Designing a nanobody against a Nocardia MmcQ/YjbR family protein

A protein surface that mixes greasy side chains with charged ones sets a binder two tasks: it must cover the nonpolar groups, and it must leave the charges with either water or a suitable partner. A nanobody faces such a site on this target, an MmcQ/YjbR family DNA-binding protein from Nocardia.

The target sequence is: MTATGDDVRSYALALPATTEEFAWGMPIFKVERRLFLTLPEDETSMAVRCPVVDRDELVQAEPDKFWIAGHEANNPWVRVRLAALDDLAEMRDIVLDSWRLAAPASLVADTVEAS

The starting nanobody is: QVQLVETGGGLVQTGGSLRLSCKASGRDFVLIYSGWFRQAPGKERDFVAKINWDGDSITYADSVKGRFTISRDNASNMVYLLMNNLKPEDTAVYYCAALVFELGPGEGLTPETYWGQGTQVTVSS

Folding the sequences together gives this model.
Amino acid sequence: MTATGDDVRSYALALPATTEEFAWGMPIFKVERRLFLTLPEDETSMAVRCPVVDRDELVQAEPDKFWIAGHEANNPWVRVRLAALDDLAEMRDIVLDSWRLAAPASLVADTVEAS
Amino acid sequence: QVQLVETGGGLVQTGGSLRLSCKASGRDFVLIYSGWFRQAPGKERDFVAKINWDGDSITYADSVKGRFTISRDNASNMVYLLMNNLKPEDTAVYYCAALVFELGPGEGLTPETYWGQGTQVTVSS
Repeated sequence: MTATGDDVRSYALALPATTEEFAWGMPIFKVERRLFLTLPEDETSMAVRCPVVDRDELVQAEPDKFWIAGHEANNPWVRVRLAALDDLAEMRDIVLDSWRLAAPASLVADTVEAS
Repeated sequence: QVQLVETGGGLVQTGGSLRLSCKASGRDFVLIYSGWFRQAPGKERDFVAKINWDGDSITYADSVKGRFTISRDNASNMVYLLMNNLKPEDTAVYYCAALVFELGPGEGLTPETYWGQGTQVTVSS
């Protein structure tokens, strides 16, 4: 099934220590005050943390799913087209990877042990 | 850090027009939205209009729809607010604002809003 903004929001808020705030009406998600996810207003895409090297590889390999906004070329951030993702599990993996990059190391370790 | 400088305010008669301009400068930021807010005496700062970097997501406050037009020129780092059919209730200090992500510790992006100093628009009867 194609992921929606509601699917992204529901999954993100279930992650430990994650809160939703709004920046000029755009939902943004933080783990212990560190940004890891945004939902632009029409919620057809999301943006997540991704190291620049990995991001560039994703965009090259799957340009239907991933892209870089023009002025974001040097930032560790990637845009994701929700309708292009294979399923909800892919959406969850992308969100979780971004959460892990932002979360304190102790929180990440606790989450891995619980799985 | 971002600096925003507004120009174009002034005194105009009811039914008149003004164009406000805002120039953004600075480094180490990613511009997400540019926008305009206004504050009349004794009131809170109210949203007027916003536009994303690509120019394909534009939002207006209901009170200005059809009268005001926001636009941007990325080559010059300018954002504009064209205000037509001005009314006395549009009298306010108009602030340019920008939502940016700044590069933070550990390669994180930090959302910040920057404000200009404001420019007075006065609409006389």

All structures and binding changes here are computed by a model, not measured. Numbering runs sequentially along each chain, with no antibody scheme. Every replacement is made in the nanobody, and each mutant is compared with the parent sequence, the best design so far, which stays in place unless a mutant beats it.

1. Do G35Q, F101M and P105F reduce binding to the target? The binder's Gly35 grazes target Trp24, its Phe101 rests on target Leu35 and Thr38, and its Pro105 has no lasting contact. Yes, predicted binding falls sharply. The model cannot place the mutant reliably, so its contacts are unknown. Crowding at position 35 or losing the ring at 101 could contribute.

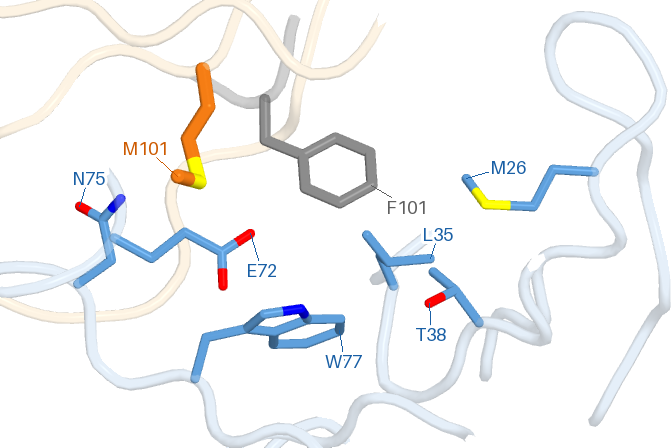
F101M, overlaid on the parent's pose near target Met26, Leu35, Thr38 and Trp77, with the old side chain gray, the new one orange and target residues blue. Dashes in these pictures mark polar contacts in a single prediction; the discussion ignores those that don't recur across predictions.

2. Which tag fits the mutant with G35M, K50I, W53H and A97K: better, worse or tie? Binder Gly35 and Ala97 lie by target Trp24. Binder Lys50 packs against that tryptophan, hydrogen-bonds to its backbone and pairs with target Glu41, while binder Trp53 packs against and hydrogen-bonds to target His71. Worse, by a large predicted margin. No dependable complex emerges, possibly because three replacements remodel the tryptophan's surroundings at once.

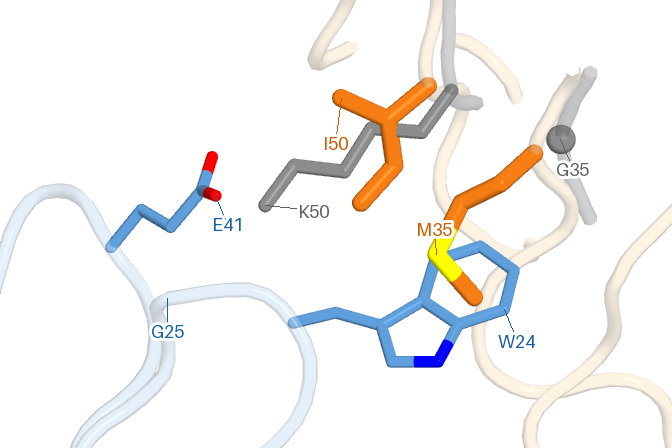
K50I and G35M, overlaid on the parent's pose beside target Trp24, Gly25 and Glu41.

3. Is the mutant with V30I, L103T and E107G worse at binding than the parent sequence? Binder Val30 lies against target His71 and Glu72, binder Leu103 has no regular partner, and binder Glu107 brushes target Arg49 and Pro76. No, it is predicted to be better, and it becomes the parent sequence. Ile30 now meets target Glu72 and Asn75, Thr103 grazes that asparagine, and the Gly107 backbone hydrogen-bonds to target Arg49. Binder Leu109 also gains contact with target Leu35, suggesting that CDR3, the third binding loop, settles closer. No single replacement can take the credit.

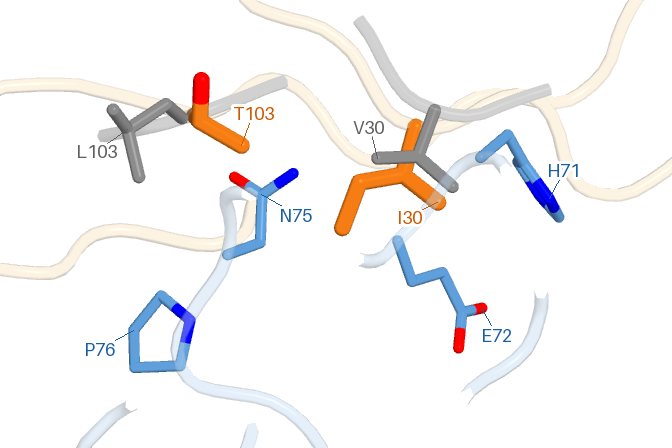
V30I and L103T with target His71, Glu72, Asn75 and Pro76.

4. Is the mutant with S34T, L99F and T113L better, worse or the same as the parent sequence? All three old residues adjoin target Trp24: Ser34 skims it, Leu99 presses on it and on target Ala23, and Thr113 both packs against it and hydrogen-bonds to it. Much worse, the model predicts. There is no trustworthy arrangement to inspect, but a leucine side chain cannot hydrogen-bond, and phenylalanine may crowd the tryptophan.

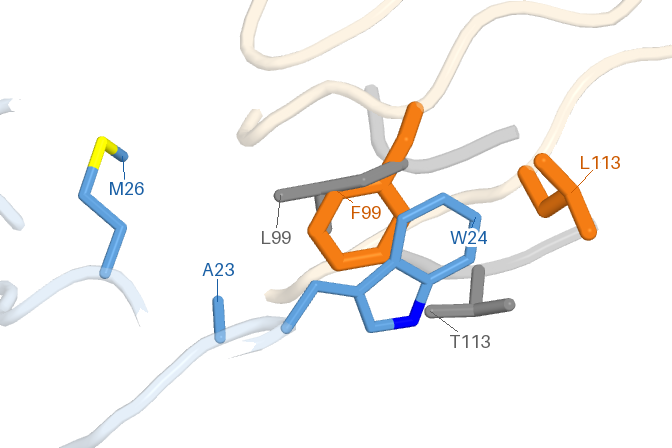
L99F and T113L with target Ala23, Trp24 and Met26.

5. Is binding better after I32V, W53Y, G106D and L109H, or not? Binder Ile32 touches target Met26, and binder Trp53 packs against and hydrogen-bonds to target His71. The binder's Gly106 backbone hydrogen-bonds to target Arg34, and its Leu109 sits on target Leu35 and Trp77. It is not; predicted binding is far worse. The mutant finds no convincing position. Polar histidine on a greasy patch is one plausible cause, though the four replacements cannot be separated here.

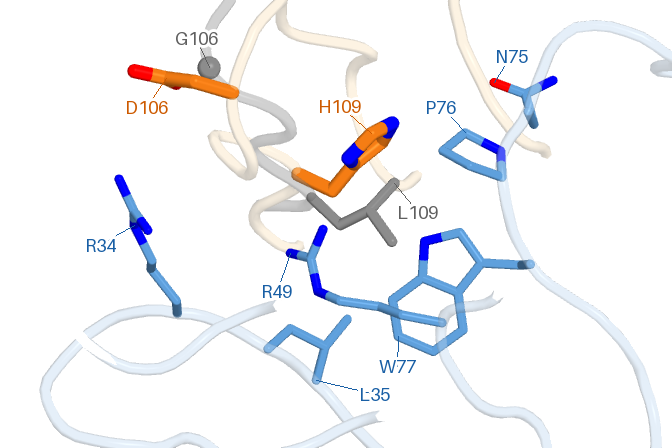
L109H and G106D with target Arg34, Leu35, Arg49 and Trp77.

6. Do T59I, T103N, G108S and P111S reduce binding? In the binder, Thr59 has no stable contact, Thr103 grazes target Asn75, Gly108 brushes target Arg34 and Arg49, and Pro111 nestles against target Ile28 and Lys30. Yes, they reduce it in the model. Ile59 and Asn103 behave like their predecessors, and Ser108 gains packing on target Arg34, but Ser111 hardly reaches the proline's partners. Losing that rigid, nonpolar ring may outweigh the gain.

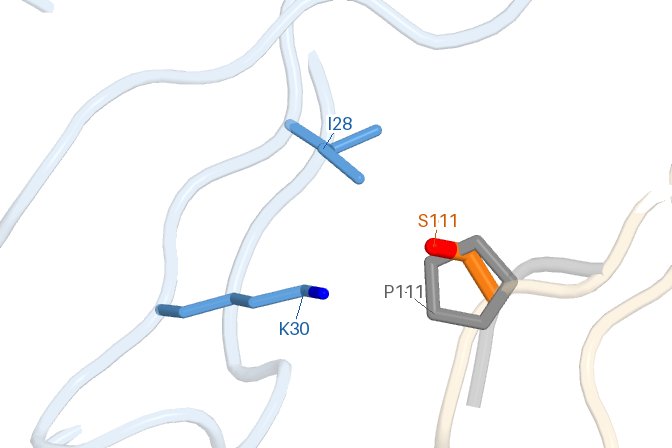
P111S with target Ile28 and Lys30.

7. Should the mutant with F29Y, G104L, G106D and T110I be tagged better, worse or tie? Of the old residues, only Gly106 consistently engages the target, through a backbone hydrogen bond to its Arg34. Better, by prediction, and this is the new parent sequence. Asp106 forms a salt bridge with target Arg34. Leu104 and Ile110 lightly touch the same arginine, Ile110 also brushes target Arg33, and Tyr29 has no steady partner. The charge pair is the likeliest explanation, although it is not tested alone.

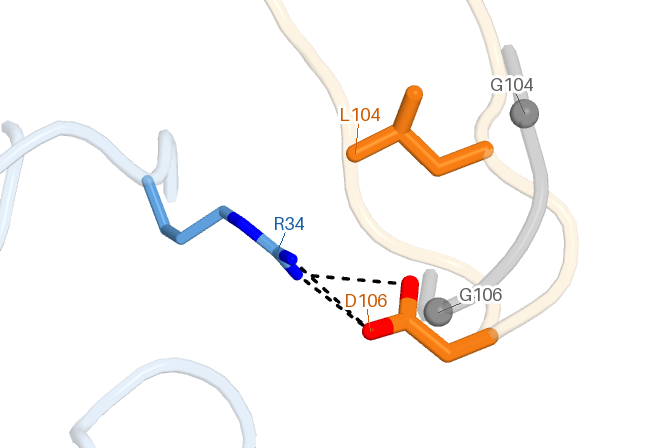
G106D and G104L with target Arg34.

8. Is the mutant with S34P, S57R and L109I predicted to bind worse than the parent sequence? Binder Ser34 skims target Trp24, and binder Ser57 touches and hydrogen-bonds to target Glu41. Binder Leu109 covers target Leu35 and Trp77, sharing a backbone hydrogen bond with the former. Yes, it is expected to be far worse. The nanobody shifts: Arg57 pairs with target Asp42, Ile109 adds target Arg49 to its packing but loses the backbone bond, and Pro34 still skims the tryptophan. Binder Tyr33, Lys50 and Phe101 gain contacts with target Arg79, Glu41 and Met26 respectively, while binder Ile30 leaves target Glu72. New contacts apparently cannot make up for the altered fit.

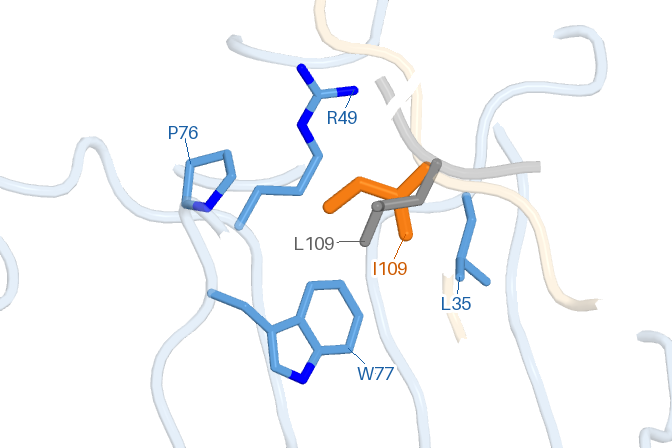
L109I with target Leu35, Arg49, Pro76 and Trp77.

9. Do Y33F, F101S and G107R leave binding better, worse or the same? Binder Tyr33 leans on target Trp24 and hydrogen-bonds to target Glu41, binder Phe101 covers target Leu35 and Thr38, and binder Gly107 now only brushes target Arg49 and Pro76. Worse, with a large computed drop. No reliable complex is found. Serine probably leaves the nonpolar patch uncovered, and the new arginine may be repelled by target Arg49.

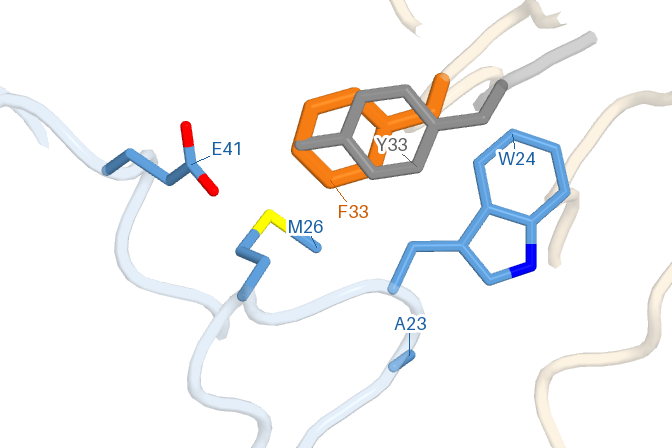
Y33F with target Ala23, Trp24, Met26 and Glu41.

10. Does binding improve after Y33N, F101Y and L104N, or not? Binder Tyr33 spans target Trp24 and Glu41, binder Phe101 lies on target Leu35 and Thr38, and binder Leu104 grazes target Arg34. It does not; modelled binding is far worse. The placement is too uncertain to give contacts. Asparagine may offer the tryptophan too little nonpolar surface, and a hydroxyl at 101 could be costly to bury.

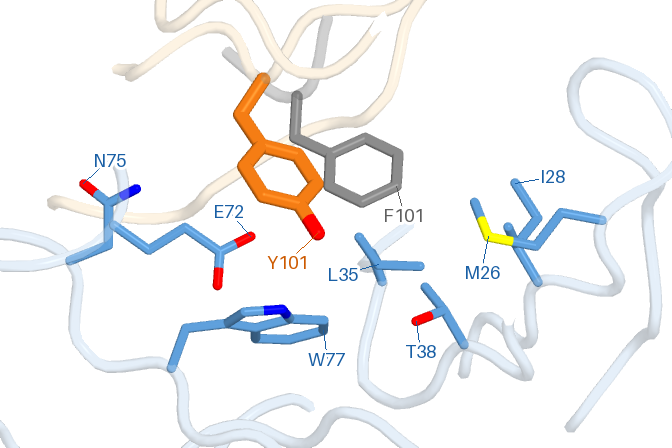
F101Y with target Met26, Ile28, Leu35, Thr38 and Trp77.

11. Do T103H, D106A and G108E weaken binding? Binder Asp106 holds the salt bridge to target Arg34, binder Thr103 just reaches target Asn75, and binder Gly108 skims target Arg34 and Arg49. Yes, they are predicted to weaken it greatly. His103 packs against and hydrogen-bonds to target Asn75, and Glu108 takes over the salt bridge as Ala106 disengages. However, binder Leu109 loses its packing on target Leu35. Reaching the same arginine from another position may pull the loop off its nonpolar footing.

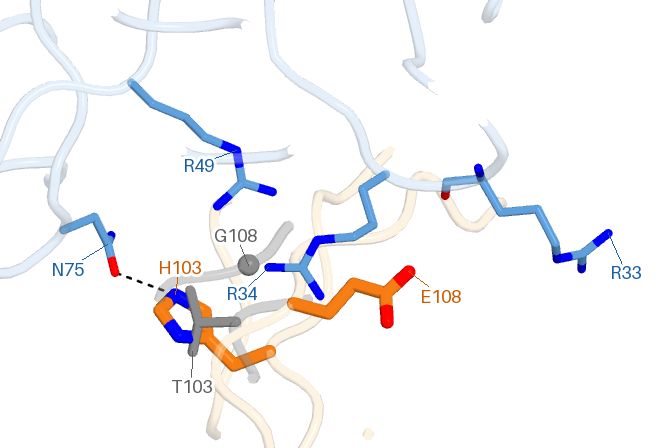
G108E and T103H with target Arg33, Arg34, Arg49 and Asn75.

12. Better, worse or tie: which describes the mutant with Y33W, K50F and L99V? All three old residues press on target Trp24. Lys50 also hydrogen-bonds to its backbone, Tyr33 bonds to target Glu41, and Leu99 touches target Ala23. Worse, and by a long way in the model. No credible binding mode appears. Two bulkier residues and a shorter one probably distort the pocket around the tryptophan, and phenylalanine cannot supply lysine's hydrogen bond.

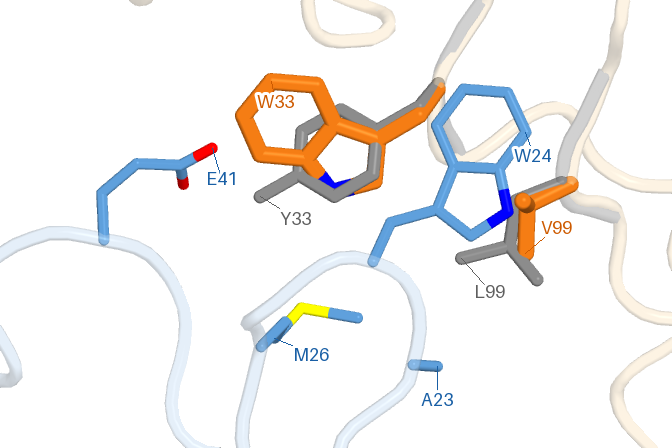
Y33W and L99V, overlaid on the parent's pose near target Ala23, Trp24, Met26 and Glu41.

13. Is the mutant with K50S, A97M, L99V and G107N a poorer binder than the parent sequence? Binder Lys50, Ala97 and Leu99 surround target Trp24, while binder Gly107 lightly touches target Arg49 and Pro76. Yes, it is expected to be much poorer. The model settles on no firm placement. Shortening two walls of the pocket while enlarging a third plausibly spoils its shape.

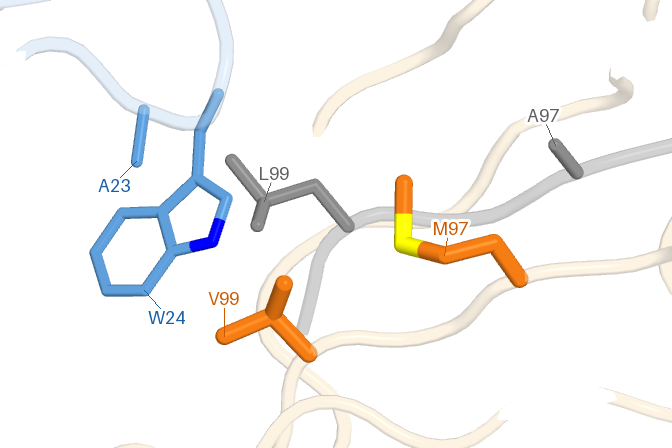
L99V and A97M with target Ala23 and Trp24.

14. Is binding better, worse or the same with Y33F, N52Y and T113P? Binder Tyr33 contacts target Trp24 and Glu41, binder Asn52 grazes that glutamate, and binder Thr113 touches and hydrogen-bonds to the tryptophan. Far worse, according to the prediction. The complex is too uncertain to read. Proline lacks threonine's hydroxyl and constrains the backbone, which makes it a suspect, but either aromatic replacement could also matter.

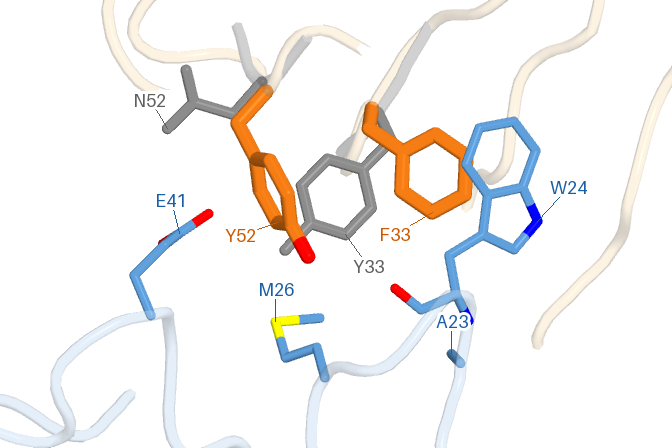
Y33F and N52Y, overlaid on the parent's pose beside target Ala23, Trp24, Met26 and Glu41.

15. Is binding stronger after Y33Q, F101I, D106G and L109F, or not? Binder Tyr33 meets target Trp24 and Glu41, binder Asp106 pairs with target Arg34, and binder Phe101 and Leu109 together cover target Leu35, Thr38 and Trp77. It is not; the model makes it far weaker. No dependable structure results. Earlier parents manage with Gly106, so the lost salt bridge seems an incomplete explanation, and disturbed packing at the other positions probably contributes.

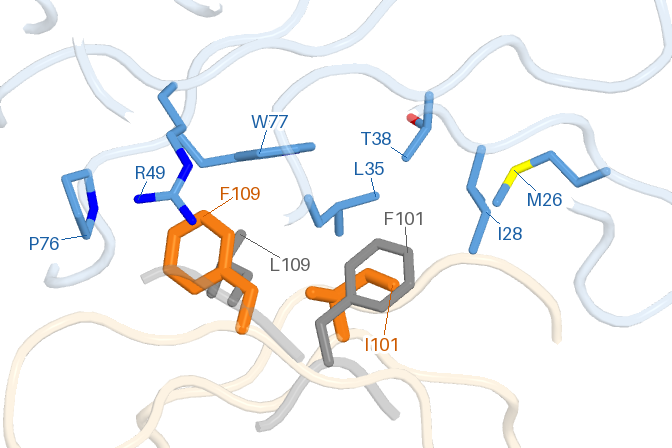
L109F and F101I with target Leu35, Thr38, Arg49 and Trp77.

16. Do S34F, D106E and I110K reduce binding? Binder Ser34 skims target Trp24, binder Asp106 pairs with target Arg34, and binder Ile110 brushes target Arg33 and Arg34. Yes, predicted binding declines. Phe34 still only skims the tryptophan and Glu106 keeps the salt bridge, while Lys110 loses contact. These small differences do not clearly explain the result, though a lysine near two arginines may be repelled.

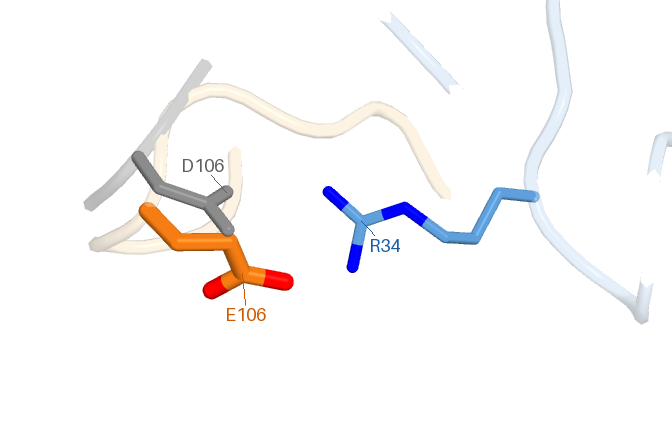
D106E with target Arg34.

17. Which tag goes to the mutant with Y33L, A98V and F101W: better, worse or tie? Binder Tyr33 rests on target Trp24 and bonds to target Glu41, binder Ala98 grazes the tryptophan, and binder Phe101 covers target Leu35 and Thr38. A predicted tie, so the parent sequence stays. Leu33 keeps the tryptophan packing without the hydrogen bond, Val98 remains marginal, and Trp101 trades target Thr38 for target Met26. Binder Ile110 and Pro111 gain packing on target Arg34 and Leu35 respectively, but binder Ile30 leaves target Glu72 and binder Leu31 loses its backbone bond to target His71. Gains and losses seem to cancel.

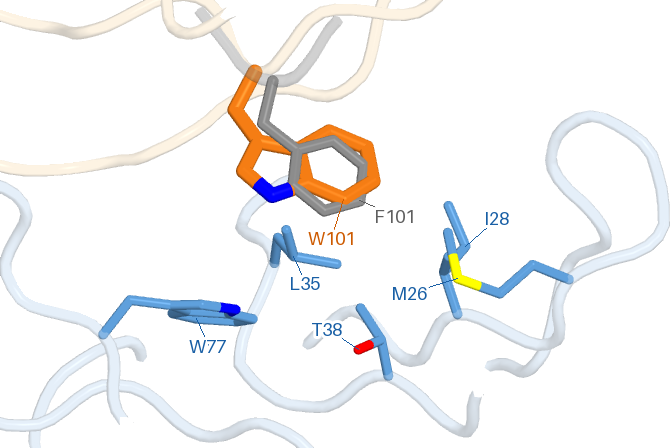
F101W with target Met26, Ile28, Leu35, Thr38 and Trp77.

18. Is the mutant with G35R, D106Y, G108P and L109G worse than the parent sequence? In the binder, Gly35 borders target Trp24, Asp106 pairs with target Arg34, Gly108 brushes target Arg34 and Arg49, and Leu109 holds target Leu35 and Trp77. Yes, its computed binding is far worse. It cannot be positioned with confidence. The replacements remove an acid and a nonpolar anchor and put a bulky charge by the tryptophan, any of which could be responsible.

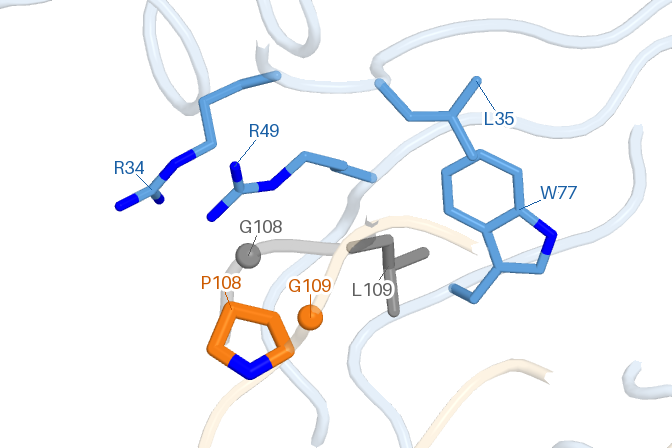
L109G and G108P, overlaid on the parent's pose near target Arg34, Leu35, Arg49 and Trp77.

19. Is the mutant with I32V, D54E and T113N better, worse or the same as the parent sequence? Binder Ile32 lies against target Met26, binder Asp54 has no lasting partner, and binder Thr113 packs against and hydrogen-bonds to target Trp24. Better, the model predicts, and all three replacements are kept. Glu54 forms a salt bridge with target Arg79, Val32 only grazes the methionine, and Asn113 retains the hydrogen bond without the packing. Glutamate's extra carbon probably supplies the reach that aspartate lacks, though its effect is not isolated.

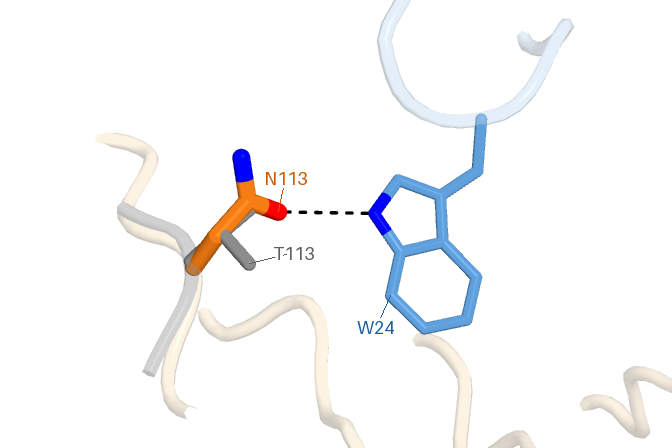
T113N with target Trp24.

Mutant 19 is the best design overall and is predicted to bind far better than the starting nanobody. It carries V30I, L103T and E107G from mutant 3, F29Y, G104L, G106D and T110I from mutant 7, and its own I32V, D54E and T113N.

Its sequence is: QVQLVETGGGLVQTGGSLRLSCKASGRDYILVYSGWFRQAPGKERDFVAKINWEGDSITYADSVKGRFTISRDNASNMVYLLMNNLKPEDTAVYYCAALVFETLPDGGLIPENYWGQGTQVTVSS

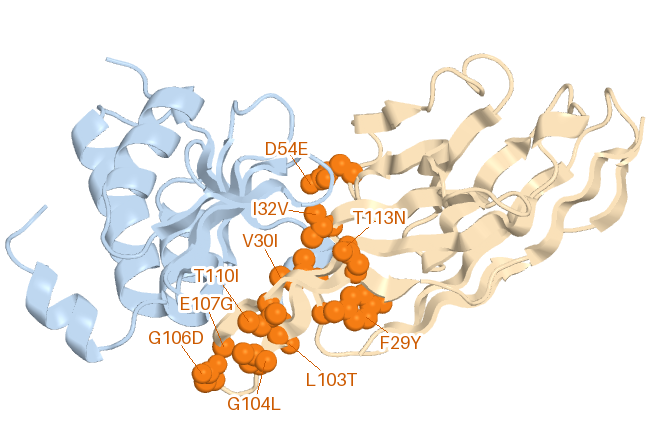
The whole final complex, with the target pale blue, the binder pale orange and side chains that differ from the start as orange spheres.

The predictions favor a binder that keeps a close-fitting pocket around target Trp24. Binder Tyr33, Phe37, Lys50, Ala97 and Leu99 provide the packing, with hydrogen bonds from Lys50 and a small polar residue, threonine or asparagine, at 113. A second nonpolar patch, around target Ile28, Leu35 and Trp77, suits a hydrophobic aromatic at binder position 101, leucine at 109 and proline at 111. Leucine at 33 and tryptophan at 101 are tolerated in combination. Binder Ile30, Leu31 and Trp53 hold the edge formed by target His71, Glu72 and Asn75.

Around this core, the predictions favor acids placed to reach arginines: binder Asp106 for target Arg34 and binder Glu54 for target Arg79. They disfavor mutants that crowd or hollow out the tryptophan pocket, put polar residues at binder positions 101, 109 or 111, or gain a salt bridge while loosening binder Leu109. Because every mutant combines several replacements, the preference at any one position remains an inference.